# Mutating a helical minibinder against a RelE/StbE family toxin

The binder covers a face of this addiction module toxin that combines a β-sheet, an adjoining helix and the C-terminal loop. Leucine and tyrosine side chains form a hydrophobic patch there, beside a cluster of arginines.

Target sequence: MSQWELRTASAFDKVAPKLDPPALRRIKAYLDEVCELEDRRARGKGLTGDLAGYWRYRVGDYRVLAHIDDSELVIVAVTTGHRSGVY

The 94-residue starting binder, which docks through its second and third helices: NKALDELLAYLNENFGDLFREMFRKVKRELKKAIEAGESSEDAFLEILMDKIMEFLASIFKRQPKKAEKVAEEAFENFDALAKYVYRKVMRELQ

This is the structural model for those sequences.
Amino acid sequence: MSQWELRTASAFDKVAPKLDPPALRRIKAYLDEVCELEDRRARGKGLTGDLAGYWRYRVGDYRVLAHIDDSELVIVAVTTGHRSGVY
Amino acid sequence: NKALDELLAYLNENFGDLFREMFRKVKRELKKAIEAGESSEDAFLEILMDKIMEFLASIFKRQPKKAEKVAEEAFENFDALAKYVYRKVMRELQ
């Protein structure tokens, strides 16, 4: 069992009240599930170079920027944004 | 669009080089999609969102309080921002 913790950054906390409540619950549940996986990086897509540690997840129409800290065993949800309703 | 103009001015003043780099990456990826016959509005929006997230990571690493403002405003104005970027990229491609 992983001992990883989900935390949220100030930027995420400011955007969170603007999200539809079911969408916010889905995003948090998704990231909690990532914390329980054997590999934090089994889902989503990573950044490279001096941005190592940042990760991008897709949750429905939302995209979530996260930072994975292997030394502290923490995933920080940094910010999130809704893709426009182009579909 | 006043909100978009204000965002663009803020980006130019605070993150101009990084924003121009993001724009060049969007242009390159869109050109590849066009050449492969895979260009669509949905493909462009996925490219744009992907590069916006990369750009946001860069500015969050450097100046998190300013990045917070940028992220909030970019997503609040995403439709207008997307149209602006698309028009400018397409002008430069042809």
């Amino acid at each position: 069992m992983s001992q990883w913790e989900l935390r949220t950054a100030s930027a995420f906390d400011k955007v969170a009240p603007k999200l539809d409540p079911p969408a916010l619950r889905r995003i948090k549940a998704y990231l909690d599930e990532v914390c329980e996986l054997e590999d934090r990086r089994a889902r989503g897509k990573g950044l490279t170079g001096d941005l190592a540690g940042y990760w991008r997840y897709r949750v429905g129409d939302y995209r979530v920027l996260a930072h994975i800290d292997d030394s502290e065993l923490v995933i920080v949800a940094v910010t999130t944004g809704h893709r426009s309703g182009v579909y | 669009n006043k909100a978009l103009d204000e965002l663009l001015a803020y980006l130019n003043e605070n993150f101009g080089d990084l924003f121009r780099e993001m724009f060049r990456k969007v242009k390159r990826e869109l050109k590849k999609a066009i050449e492969a016959g895979e260009s669509s509005e949905d493909a462009f929006l996925e490219i744009l969102m992907d590069k916006i997230m990369e750009f946001l990571a860069s500015i969050f690493k450097r100046q998190p309080k300013k990045a917070e403002k940028v992220a909030e405003e970019a997503f609040e104005n995403f439709d207008a921002l997307a149209k602006y970027v698309y028009r400018k990229v397409m002008r430069e491609l042809q």

All structures and binding outcomes here are computed predictions, not experimental measurements. Each mutant is compared with the baseline, meaning the best design so far. Residues belong to the binder unless marked as the target's.

## Glu46Lys, Ser58Phe, Glu68Val

Glu46 forms salt bridges with target Arg58, Arg63 and Arg83. Ser58 grazes target Leu51, and Glu68 hydrogen-bonds to target Ser10 and Ala11. The mutant scores far below the baseline. No reliable pose emerges, plausibly in part because the arginines repel lysine.

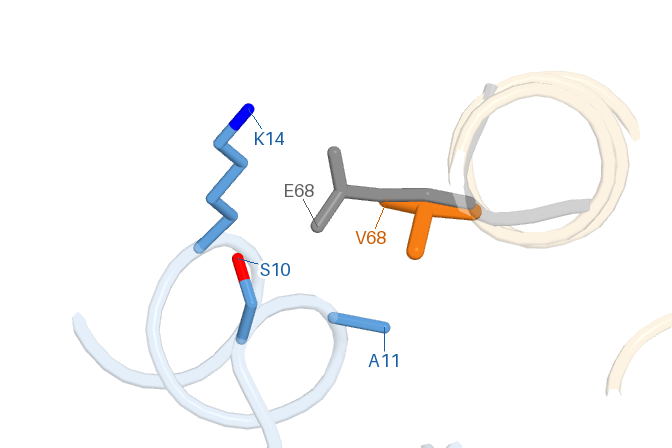
Glu68Val overlaid on the baseline pose near target Ser10, Ala11 and Lys14, with the old side chain gray, the new one orange and target residues blue. In every panel, a dashed line is a polar contact in that particular model; only those that persist from model to model count as bonds in the text.

## Ala57Leu, Glu68Asp

Ala57 nestles against target Leu51, Tyr54 and Leu65, while Glu68 meets the target helix. The pair is predicted to weaken binding greatly. Leu57 reaches the same patch, but the binder shifts, and Asp68 keeps only the bond to target Ser10. Leucine may be too large for the helix to sit as before.

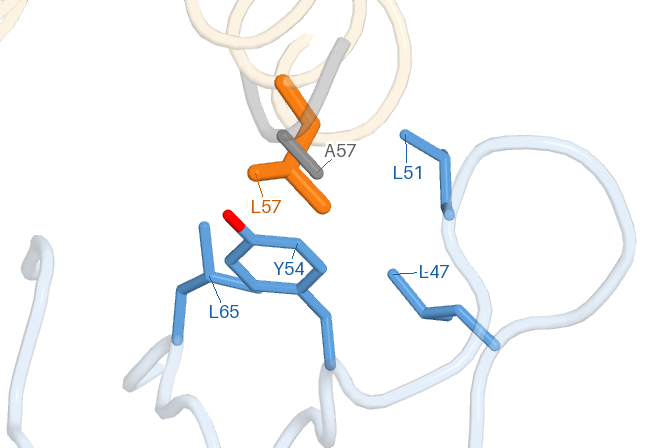
Ala57Leu beside target Leu51, Tyr54 and Leu65.

## Met49Lys, Phe60Asn, Phe75Glu

Met49 lies against target Arg63 and Arg83, Phe60 against target Ala11, Val78 and Thr79, and Phe75 against target Thr80 and Gly81. This combination ranks far worse and cannot be placed with confidence. Turning three hydrophobic contacts polar probably sacrifices too much packing.

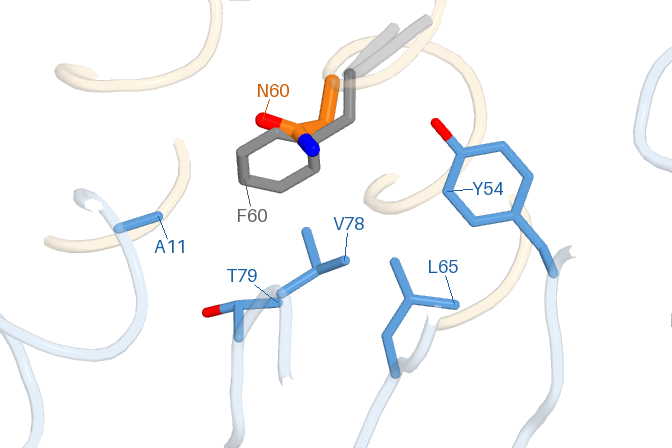
Phe60Asn overlaid on the baseline pose near target Ala11, Val78 and Thr79.

## Glu41Tyr, Glu46Gln

Glu41 only brushes target Val86, whereas Glu46 engages the arginine cluster. The modelled interaction gets weaker. Tyr41 finds no lasting partner, and Gln46 loses the salt bridges. Since glutamine has nearly the shape of glutamate, the missing charge is the likely cause.

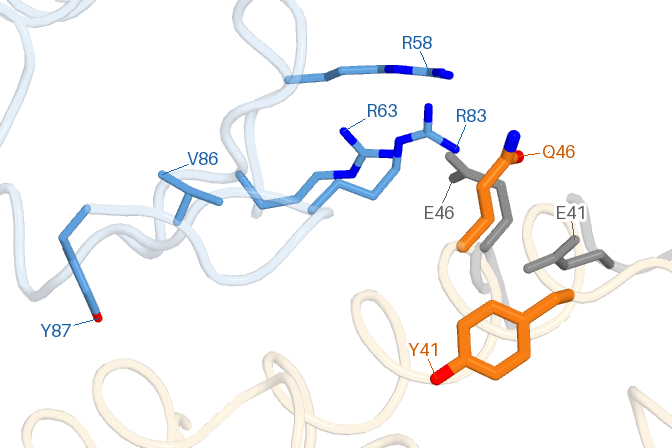
Glu46Gln and Glu41Tyr with target Arg58, Arg63, Arg83 and Val86.

## Phe75Tyr, Glu76Gly, Asp79Ser

Phe75 rests on target Thr80 and Gly81, Glu76 pairs with target Lys18, and Asp79 hydrogen-bonds to target Ser84. The set is predicted to be neutral. Tyr75 moves to target Val15, Lys18 and Leu19, and Ser79 meets target Gly85, perhaps offsetting the lost salt bridges to target Lys18.

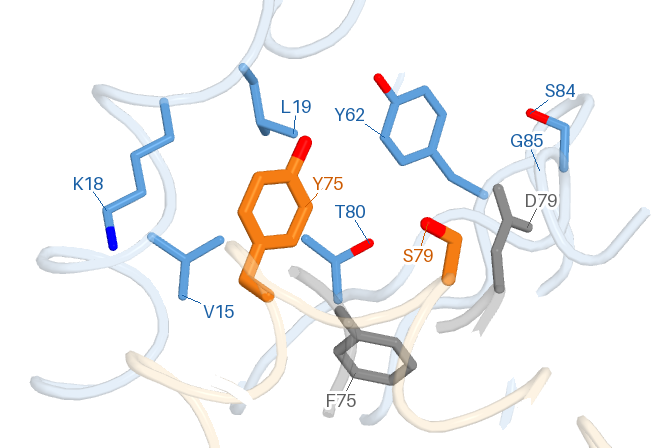
Phe75Tyr and Asp79Ser with target Val15, Lys18, Leu19 and Gly85.

## Asp42Tyr, Met49Asp, Glu68Leu

Asp42 pairs with target Arg83, Met49 leans on target Arg63 and Arg83, and Glu68 bonds to the target helix. The mutant ranks about level with the baseline. Tyr42 loses contact, but Asp49 pairs with target Arg63 and hydrogen-bonds to target His82, which may compensate. Leu68 sits against target Ser10 and Ala11, suggesting the hydrogen bonds there are dispensable.

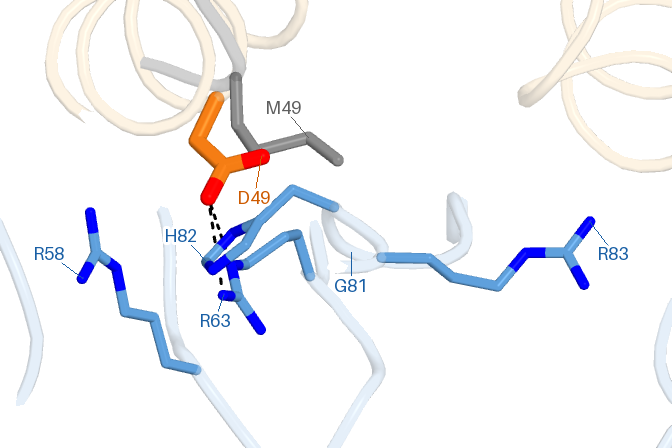
Met49Asp near target Arg63, His82 and Arg83.

## Ala57Pro, Phe75Asp, Asp79Glu

Ala57 occupies the hydrophobic patch, while Phe75 and Asp79 touch the target's C-terminal loop. Together the mutations are predicted to be strongly deleterious, leaving no dependable pose. Proline could distort the second helix, and aspartate cannot supply a ring's packing.

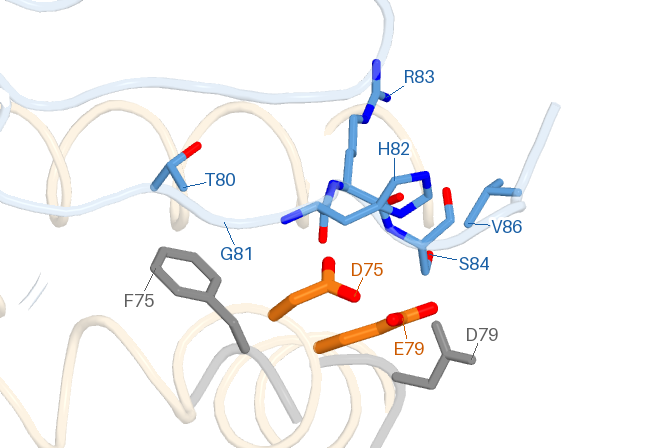
Phe75Asp and Asp79Glu overlaid on the baseline pose near target Thr80, Gly81 and Ser84.

## Met53Glu, Glu68Gln

Met53 runs along target Arg56 and Arg63, and Glu68 bonds to target Ser10 and Ala11. The result ranks far worse, with its docking uncertain. Despite the neighboring arginines, position 53 probably needs a nonpolar side chain to lie against their aliphatic stems.

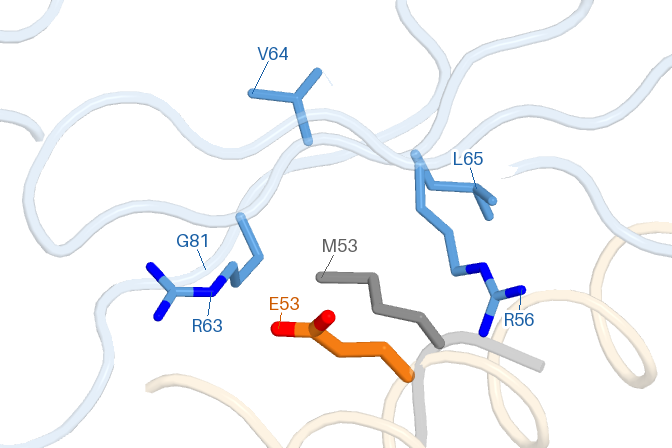
Met53Glu overlaid on the baseline pose near target Arg56, Arg63 and Leu65.

## Ala57Trp, Ala71Leu, Glu76Trp

Ala57 faces the hydrophobic patch, Ala71 touches target Thr79, and Glu76 pairs with target Lys18. Predicted binding weakens sharply, and no trustworthy pose remains. Extra bulk at the closely packed alanines may hold the helices off the sheet.

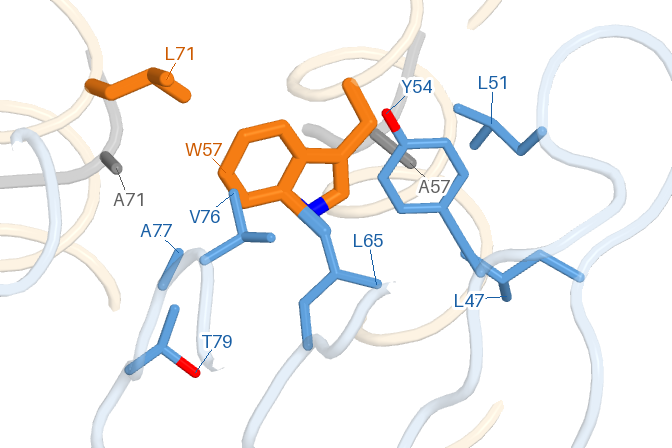
Ala57Trp and Ala71Leu with target Leu51, Tyr54, Leu65 and Thr79.

## Asp42Glu, Met53Leu, Phe75His

Asp42 pairs with target Arg83, Met53 covers target Arg56 and Arg63, and Phe75 contacts target Thr80 and Gly81. This mutant scores above the baseline, and all three mutations are carried forward.

The binder shifts. Glu42 keeps the salt bridge, Leu53 adds target Leu65 to the old contacts, and His75 meets target Val15. A snugger hydrophobic fit at 53 is one plausible reason, although the contributions cannot be separated.

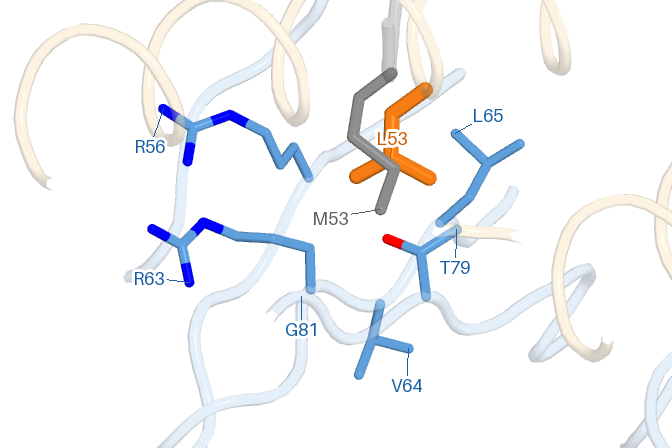
Met53Leu among target Arg56, Arg63 and Leu65.

## Glu41Trp, Ala57Tyr

In the new baseline, Glu41 contacts target Tyr87, and Ala57 still meets target Leu51, Tyr54 and Leu65. The modelled interaction gets much weaker. There is no reliable pose to inspect, but crowding at 57 again seems likely.

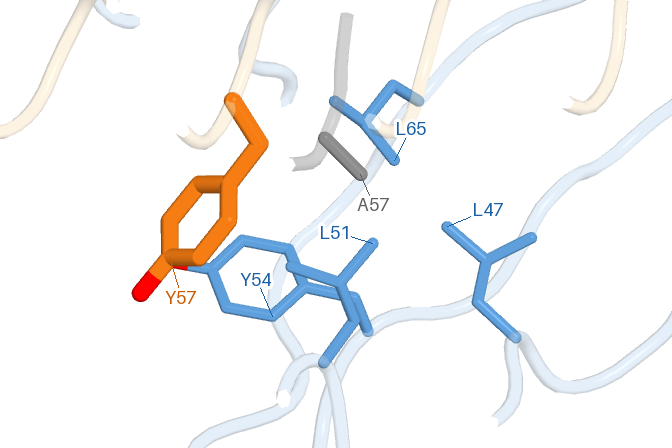
Ala57Tyr beside target Leu47, Leu51, Tyr54 and Leu65.

## Leu56Lys, Ala57Ile

Leu56 lightly touches target Leu65, Ala77 and Thr79, next to the patch under Ala57. The pair scores far below the baseline and has no well-defined placement. A charge near nonpolar surface and a branched side chain in a tight space could both contribute.

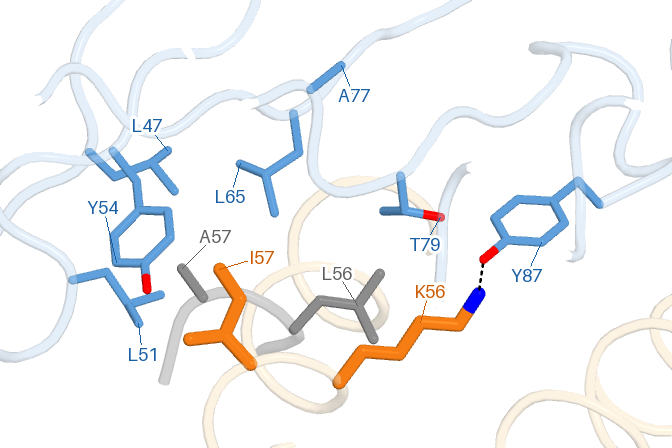
Ala57Ile and Leu56Lys with target Tyr54, Leu65, Ala77 and Thr79.

## Glu42Asp, Glu46Asp

Glu42 pairs with target Arg83, and Glu46 with target Arg58 and Arg63. Shortening both is predicted to be neutral, so the baseline stays. Asp46 retains its salt bridges, while Asp42 hardly reaches its partner. At 46, charge appears to matter more than length.

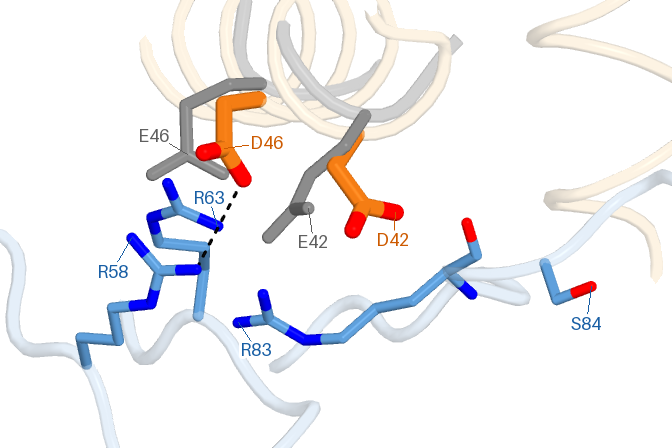
Glu46Asp and Glu42Asp with target Arg58, Arg63 and Arg83.

## Glu76Asp, Arg87Trp

Glu76 forms a salt bridge with target Lys18, and Arg87 has no consistent target contact. The pair is predicted to be beneficial and joins the baseline.

Asp76 keeps the bridge and also presses against that lysine, while Trp87 reaches target Val86. Elsewhere, Leu45 and Leu48 gain contact with target Tyr87, and Glu41 bonds to the backbone of target Gly85. Enclosing the target's tail may explain the gain, though neither mutation is tested alone.

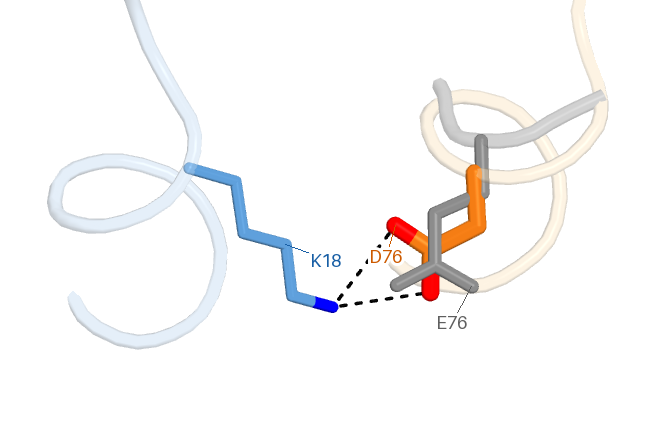
Glu76Asp beside target Lys18.

## Phe44Met, Glu46Pro, Glu68Ala

Phe44 has no stable target contact, Glu46 bridges to target Arg58 and Arg63, and Glu68 touches target Ala11. The mutant ranks worse. Met44 stays off the target and Ala68 preserves its contact, but Pro46 forfeits the salt bridges, and several tail contacts disappear. Lost charge and helix distortion are both plausible causes.

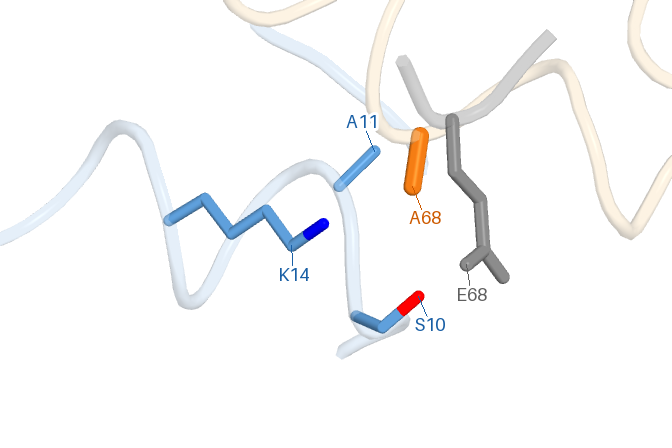
Glu68Ala near target Ser10, Ala11 and Lys14.

## Met49Ala, Ala74Leu

Met49 now rests on target Arg63 and Thr80, while Ala74 makes no regular contact. These mutations are predicted to weaken binding. Ala49 only skims the surface, Leu74 finds no partner, and Glu42 loses target Arg83. The shorter side chain at 49 probably leaves a gap.

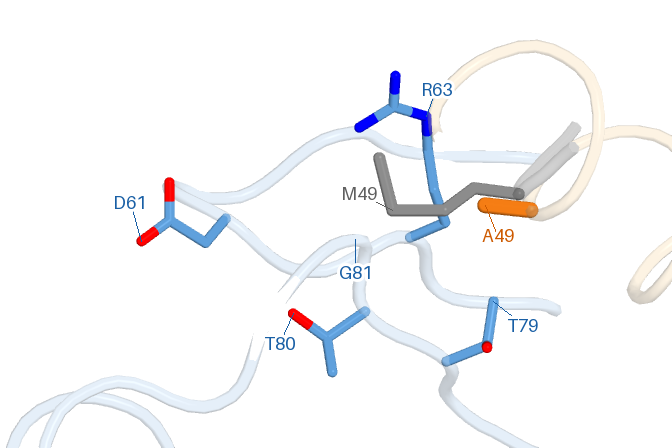
Met49Ala near target Arg63, Thr79 and Thr80.

## Glu41Leu, Met49Arg, Glu68Val

Glu41 hydrogen-bonds to the backbone of target Ser84 and Gly85, Met49 contacts target Arg63 and Thr80, and Glu68 touches target Ala11. The combination ranks far worse, without a convincing pose. Leucine's side chain cannot make those hydrogen bonds, and arginine likely meets repulsion from the target's own.

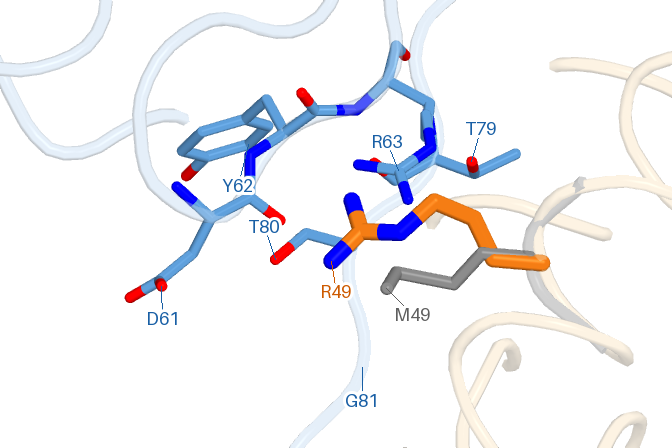
Met49Arg overlaid on the baseline pose near target Arg63 and Thr80.

## Leu45Glu, Met49Ala

Leu45 lies against target Gly81 and Tyr87, and Met49 against target Arg63 and Thr80. The mutant scores below the baseline. Ala49 still touches target Arg63, but Glu45 merely grazes the loop, Glu42 loses target Arg83, and Leu48 loses target Tyr87. Reduced hydrophobic packing probably loosens the hold on the tail.

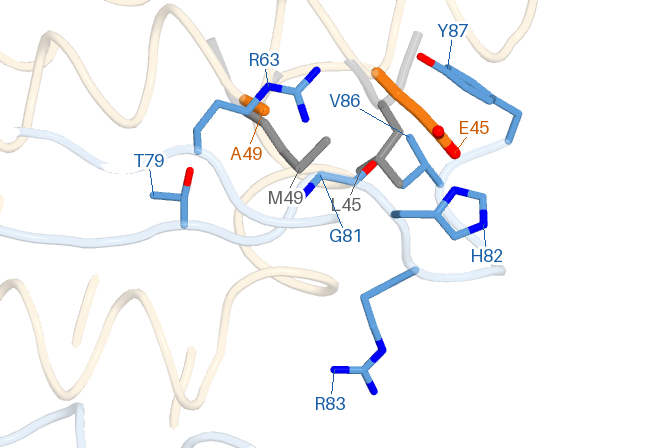
Leu45Glu and Met49Ala with target Arg63, Gly81, Arg83 and Tyr87.

## What the predictions favor

The best design carries Asp42Glu, Met53Leu, Phe75His, Glu76Asp and Arg87Trp, and ranks far better than the start.

Its sequence: NKALDELLAYLNENFGDLFREMFRKVKRELKKAIEAGESSEEAFLEILMDKILEFLASIFKRQPKKAEKVAEEAHDNFDALAKYVYWKVMRELQ

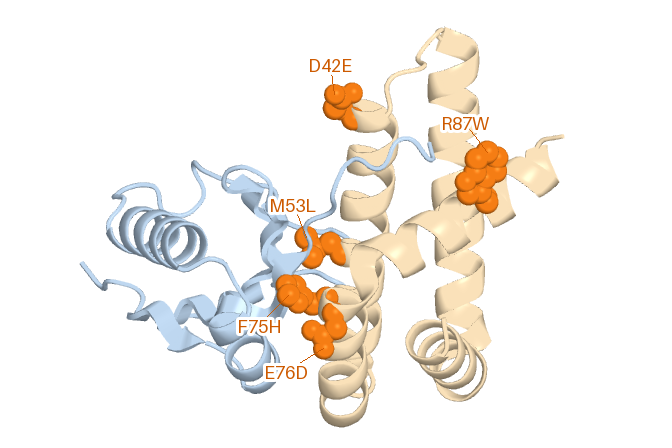
The final complex, with the target pale blue, the binder pale orange and side chains that differ from the start as orange spheres.

Because every mutant combines mutations, preferences at single positions are inferences. Over the sheet, the predictions favor a small Ala57 against target Leu51, Tyr54 and Leu65, flanked by hydrophobic Leu53 and Phe60. Every mutant with a bulkier residue or proline at 57 ranks far worse.

Facing target Arg58 and Arg63, they favor an acid of either length at 46, and either methionine or aspartate at 49. Acids at 50 and 54 also pair with target Arg56, and those at 72 and 76 with target Lys18. Position 75 accommodates phenylalanine, tyrosine or histidine, while 42 and 68 appear less demanding. Around the target's Val86 and Tyr87, the favored design offers hydrophobic side chains at 45, 48 and 87.

The predictions argue against bulk at 57, positive charge at 46 or 49, alanine at 49, acids at 45, 53 or 75, and proline within the second helix.